The target is a TetR/AcrR family transcriptional regulator C-terminal domain-containing protein from Actinomadura.

Target sequence: MPEAGRDQRADAIDLMSGWRRTMLDHPWSAAILGGRPLLGPNVLARTDFLYATLATTGLAGARLATAAYAVAIYVIGSALMQVGAQDGTSGAAEHLARSRDLYPALAEHGHLDDGDWDAAFVQGLDYLLDGIGAVTSR

Starting minibinder sequence: MKYSEEAKKLLEDLFDGNLTNDEAVEFGQSLLDYAENMSPKNKKKLKKVVDDLMYYAAEMIMDGFNEEQREEVKEKARKDKEVLKKLIQ

Every structure and binding outcome described here is predicted by computation, and none has been measured.

## Trial 1: D51Y/M54A

In binder helix 3, D51 hydrogen bonds through its backbone to target R36, and M54 rests against target I32. D51Y/M54A likely disfavors complex formation in the model, so the starting design remains the current lead.

Y51 only grazes R36. A54 still reaches I32, but binder A58 loses its packing against target W28 and I32, suggesting that the helix sits less snugly.

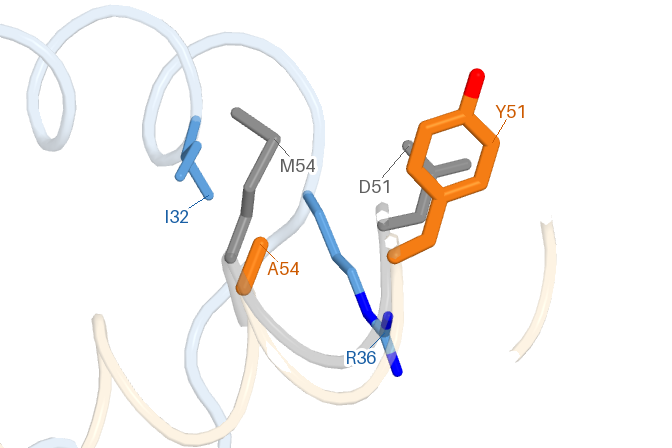
D51Y/M54A beside target I32 and R36, with old side chains in gray, new ones in orange and target residues in blue. These views use one predicted model apiece and draw its polar contacts as dashes; the discussion ignores those that don't recur across predictions.

## Trial 2: M62L/Q69S

Binder M62, in helix 3, contacts target W19, T22, L38 and R46, while Q69, in helix 4, touches target P41. With M62L/Q69S, predicted target engagement improves, and this design becomes the current lead.

L62 packs against W19, T22 and R46, and S69 adds a hydrogen bond to target N42. Leucine may fill the hydrophobic site with less flexibility than methionine, but either mutation could account for the gain.

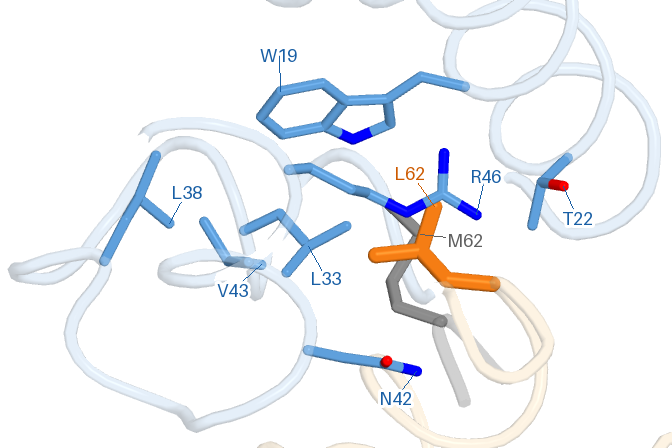
M62L among target W19, T22, L33 and R46.

## Trial 3: A24L/Y55L/A58Y

Binder A24, in helix 2, touches target W28. In helix 3, Y55 contacts target I32, L33, R36 and G40, and A58 lies against target W28, S29, I32 and L33. The A24L/Y55L/A58Y change is predicted to hurt binding severely and is dropped.

No reliable binding geometry emerges. Tyrosine may be too large for the close quarters around A58, although the other mutations could contribute.

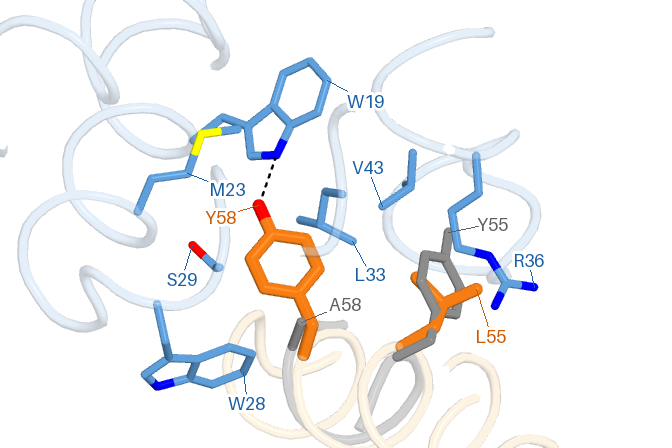
Y55L/A58Y with target W28, S29, L33 and R36.

## Trial 4: E59L/E72Y

Binder E59, in helix 3, hydrogen bonds to the backbone of target G40 and N42, and E72, in helix 4, touches target P41. E59L/E72Y is expected to disfavor complex formation, and the current lead stands.

The binder shifts, with L59 against G40 and Y72 along target L39, G40 and P41. Leucine cannot reproduce the glutamate's hydrogen bonds, and binder contacts with target P27 and W28 are also lost. These costs may outweigh the new packing.

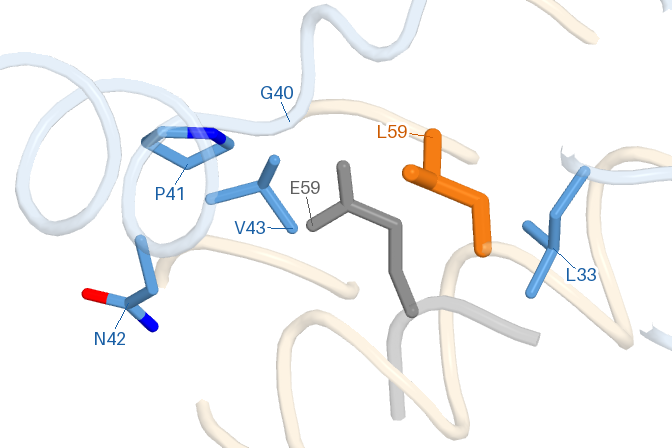
E59L near target G40, P41, N42 and V43.

## Trial 5: K8L/E59L

Binder K8, in helix 1, has no persistent target contact, while E59 bonds to the target backbone at G40 and N42. With K8L/E59L, predicted engagement falls far below that of the current lead.

L8 likewise finds no lasting partner. L59 meets target L38 and G40, and binder Y55 trades its hydrogen bond to G40 for one to target P37. This rearrangement may be unfavorable, but the contacts do not explain the size of the drop.

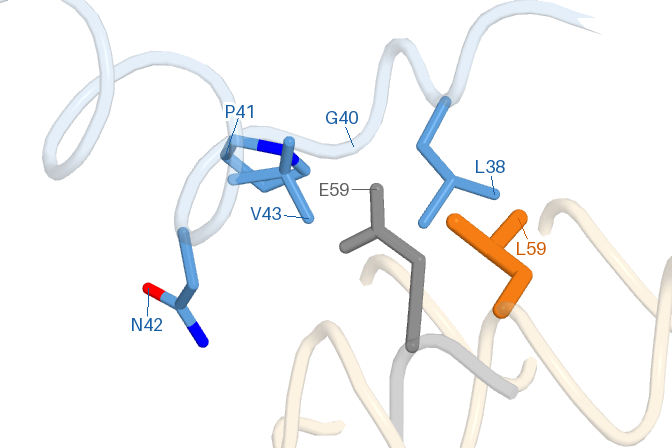
E59L alongside target L38, G40 and N42.

## Trial 6: D51N/E59D/S69G

Binder D51 forms a salt bridge with target R36, E59 bonds to target G40 and N42, and S69 also bonds to N42. The D51N/E59D/S69G change hurts modelled binding and is not kept.

N51 retains a backbone hydrogen bond to R36 but lacks the charge for a salt bridge. The shorter D59 bonds to target N42 and V43, while G69 gives up the serine's bond. Lost polar contacts and glycine's poor helix propensity are both plausible costs.

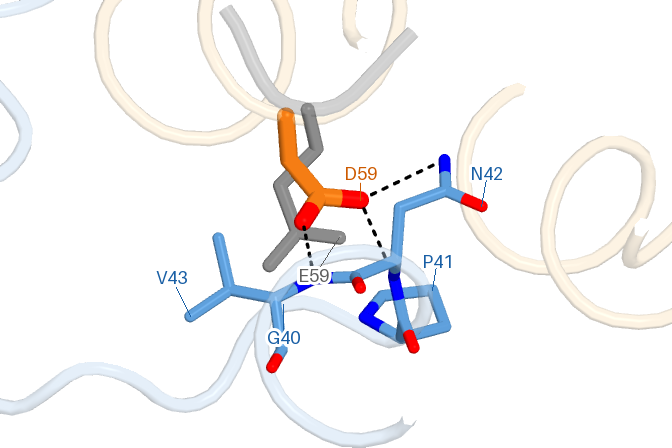
E59D beside target G40, P41, N42 and V43.

## Trial 7: Y55I/F65R

Binder Y55 spans target I32, L33, R36 and G40. F65, in the loop after helix 3, contacts target L15, A45, R46 and F49. Y55I/F65R is predicted to strongly disfavor complex formation, leaving the current lead in place.

The variant cannot be placed with confidence. Two aromatic rings disappear together, and either a branched isoleucine or a positive charge near R46 could spoil the fit.

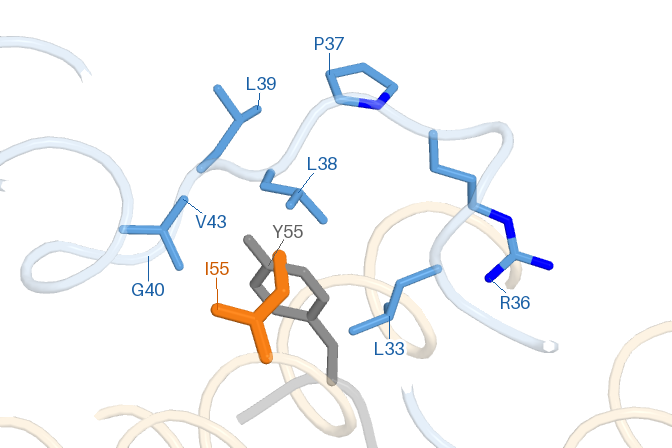
Y55I with target L33, R36, L38 and G40.

## Trial 8: L62V/R70E/K76L

Binder L62 sits against target W19, T22 and R46. In helix 4, R70 brushes target N42 and K76 touches target P41. Computed engagement is greatly reduced by L62V/R70E/K76L, which is discarded.

There is no dependable structure to interpret. Valine may be too short to reach the surface that methionine and leucine both cover, though the altered charge of helix 4 could also matter.

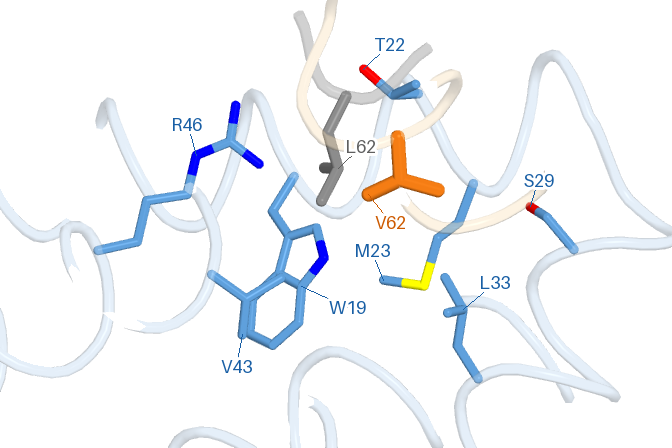
L62V amid target W19, T22, L33 and R46.

## Trial 9: G17L/I61V

Binder G17, in a loop, lies just within reach of target H26, and I61, in helix 3, contacts target T22, H26 and W28. The G17L/I61V change is expected to hurt binding badly, so neither mutation is retained.

The binder's position becomes uncertain. Valine could leave a gap beside the target's rings, or the loop may need a backbone conformation that favors glycine.

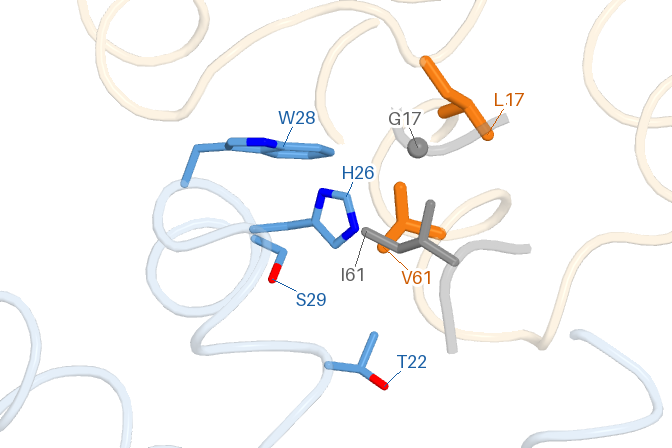
G17L/I61V near target T22, H26 and W28.

## Trial 10: Y55F/E59L/E72Y

Binder Y55 and E59 both hydrogen bond to the backbone of target G40, and E72 touches the neighboring P41. Y55F/E59L/E72Y likely favors complex formation in the model and becomes the current lead.

F55 packs against target I32, R36 and L38, L59 joins it on L38, and Y72 covers target L39 through P41. Binder L62 also gains target L33 and V43.

Only Y55F separates this design from that of trial 4, so removing one hydroxyl reverses the outcome in this background. In both earlier L59 variants, Y55 bonds to the backbone of target P37. Phenylalanine cannot make that side-chain bond, which may free the helix to settle into better hydrophobic packing.

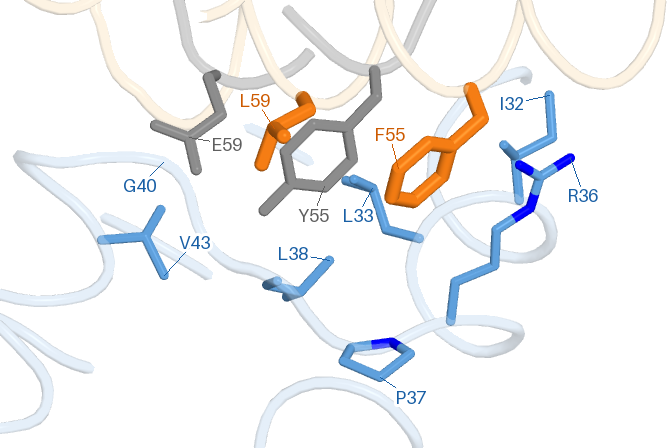
Y55F/E59L with target I32, R36, L38 and G40.

## Trial 11: A57V/A58W/I61T

Along binder helix 3, A57 skims target W28, A58 fits against target W28, S29 and L33, and I61 contacts target H26 and W28. With A57V/A58W/I61T, predicted engagement is much reduced, and the current lead is unchanged.

The binder docks differently. W58 meets target W19, L33, R46 and I76, T61 moves to target N42, and V57 grazes R46. As with tyrosine earlier, a large ring at position 58 may be incompatible with the original fit.

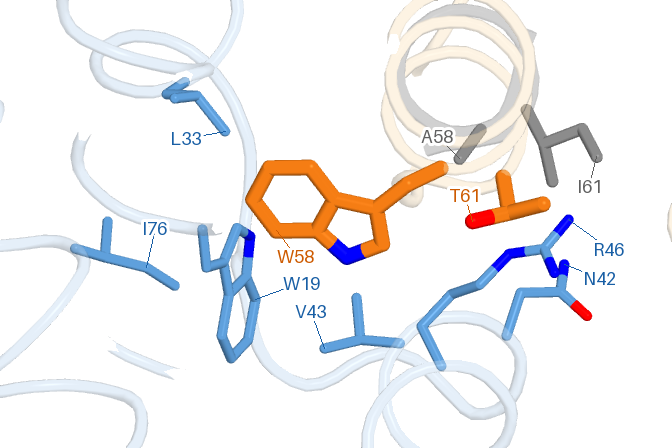
A58W/I61T near target W19, L33, N42 and R46, with the old binder laid onto the new pose.

## Trial 12: D51V/D52N

Both binder aspartates, in helix 3, engage target R36: D51 through its backbone and D52 through a salt bridge. The D51V/D52N change hurts predicted binding and is set aside.

V51 makes only marginal contact, and N52 offers R36 a neutral hydrogen bond. Removing two negative charges beside an arginine probably weakens the electrostatic attraction.

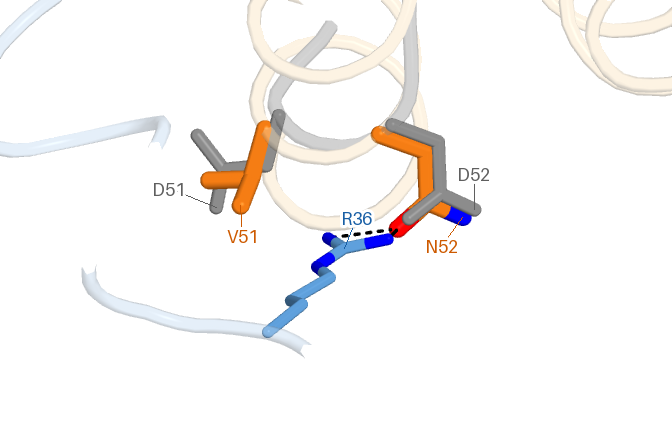
D51V/D52N beside target R36.

## Trial 13: L59F/L62E

Binder L59 touches target L38, while L62 nestles among target W19, T22, L33 and V43. L59F/L62E is computed to disfavor complex formation heavily and is not carried forward.

No convincing complex results. The likeliest cause is the cost of stripping water from a glutamate to put it in a largely nonpolar site, although L62E is not tested alone.

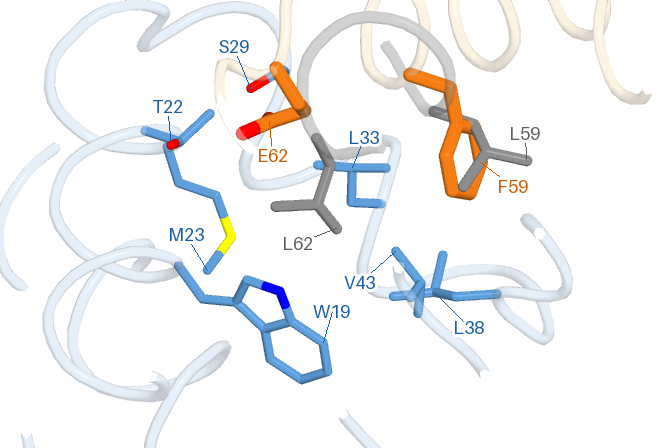
L59F/L62E laid onto the earlier design's pose, with target W19, T22, L33, L38 and V43.

## Trial 14: D63W/Y72L

Binder D63, at the end of helix 3, hydrogen bonds to the backbone of target N42 and V43, and Y72 lies along target L39, G40 and P41. Modelled engagement drops sharply with D63W/Y72L, so the current lead stays.

The binding mode is unresolved. Aspartate suits the exposed backbone amides at the start of a target helix, a role tryptophan cannot fill. Losing the ring at position 72 may add to the cost.

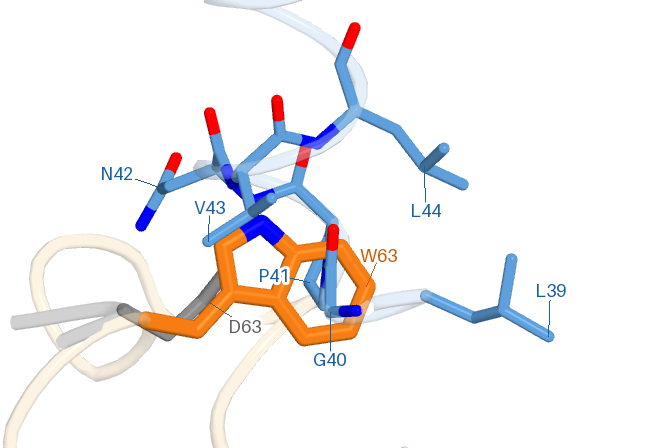
D63W laid onto the earlier design's pose, near target G40, P41, N42 and V43.

## Trial 15: L59F/I61L/Y72W

Binder L59 contacts target L38, I61 contacts target H26 and W28, and Y72 covers target L39 through P41. The L59F/I61L/Y72W change is predicted to hurt binding and is not adopted.

All three replacements keep those partners, and F59 adds target G40 and V43, but binder L62 loses target T22. The larger rings may displace the helix a little, though the contacts give no clear explanation.

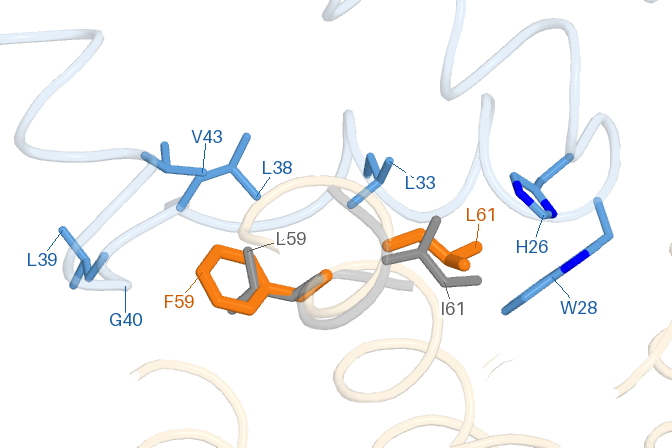
L59F/I61L with target H26, W28, L38, G40 and V43.

## Trial 16: A24Y/N66D

Binder A24, in helix 2, touches target W28, and N66, in the loop after helix 3, hydrogen bonds to target N42. A24Y/N66D is expected to favor complex formation, and both mutations are kept.

Y24 and D66 retain the same partners. Binder A58 gains target I32, while binder L14 loses W28. Tyrosine may cover more of the W28 ring, and aspartate may accept a stronger hydrogen bond, but their contributions cannot be separated.

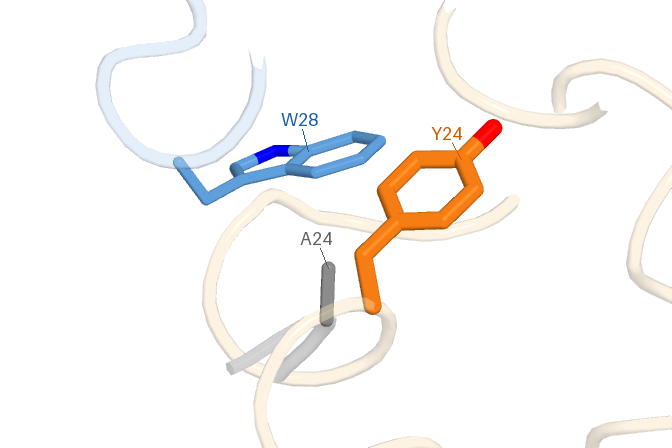
A24Y beside target W28.

## What the predictions favor

The best design carries A24Y/Y55F/E59L/M62L/N66D/Q69S/E72Y and is predicted to bind far better than the starting design, in a confidently modelled complex.

Final sequence: MKYSEEAKKLLEDLFDGNLTNDEYVEFGQSLLDYAENMSPKNKKKLKKVVDDLMFYAALMILDGFDEESREYVKEKARKDKEVLKKLIQ

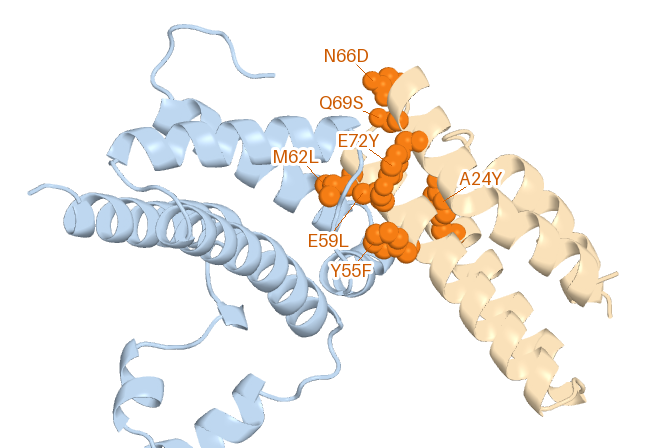
The whole final complex, with the target in pale blue, the binder in pale orange and side chains that differ from the start as orange spheres.

The predictions favor a closely fitted hydrophobic face on binder helix 3. It presents an aromatic F55 to target I32, R36 and L38, a small A58 and an aliphatic I61 to target W28, and L62 to the site around target W19. Leucine at position 59 is favored only in combination with F55 and Y72. On either side, binder rings Y24 and Y72 lie against target W28 and L39 through P41, respectively.

Polar groups border this face. Binder D51 and D52 meet target R36, D63 bonds to the backbone of target N42 and V43, and D66 and S69 also bond to N42.

The predictions argue against bulk at binder position 58, a short or charged side chain at 62, loss of the ring at 55, and removal of the acids at 51, 52 or 63. Each warning is an inference from mutations made in combination, and as position 59 shows, a residue's value can depend on its neighbors.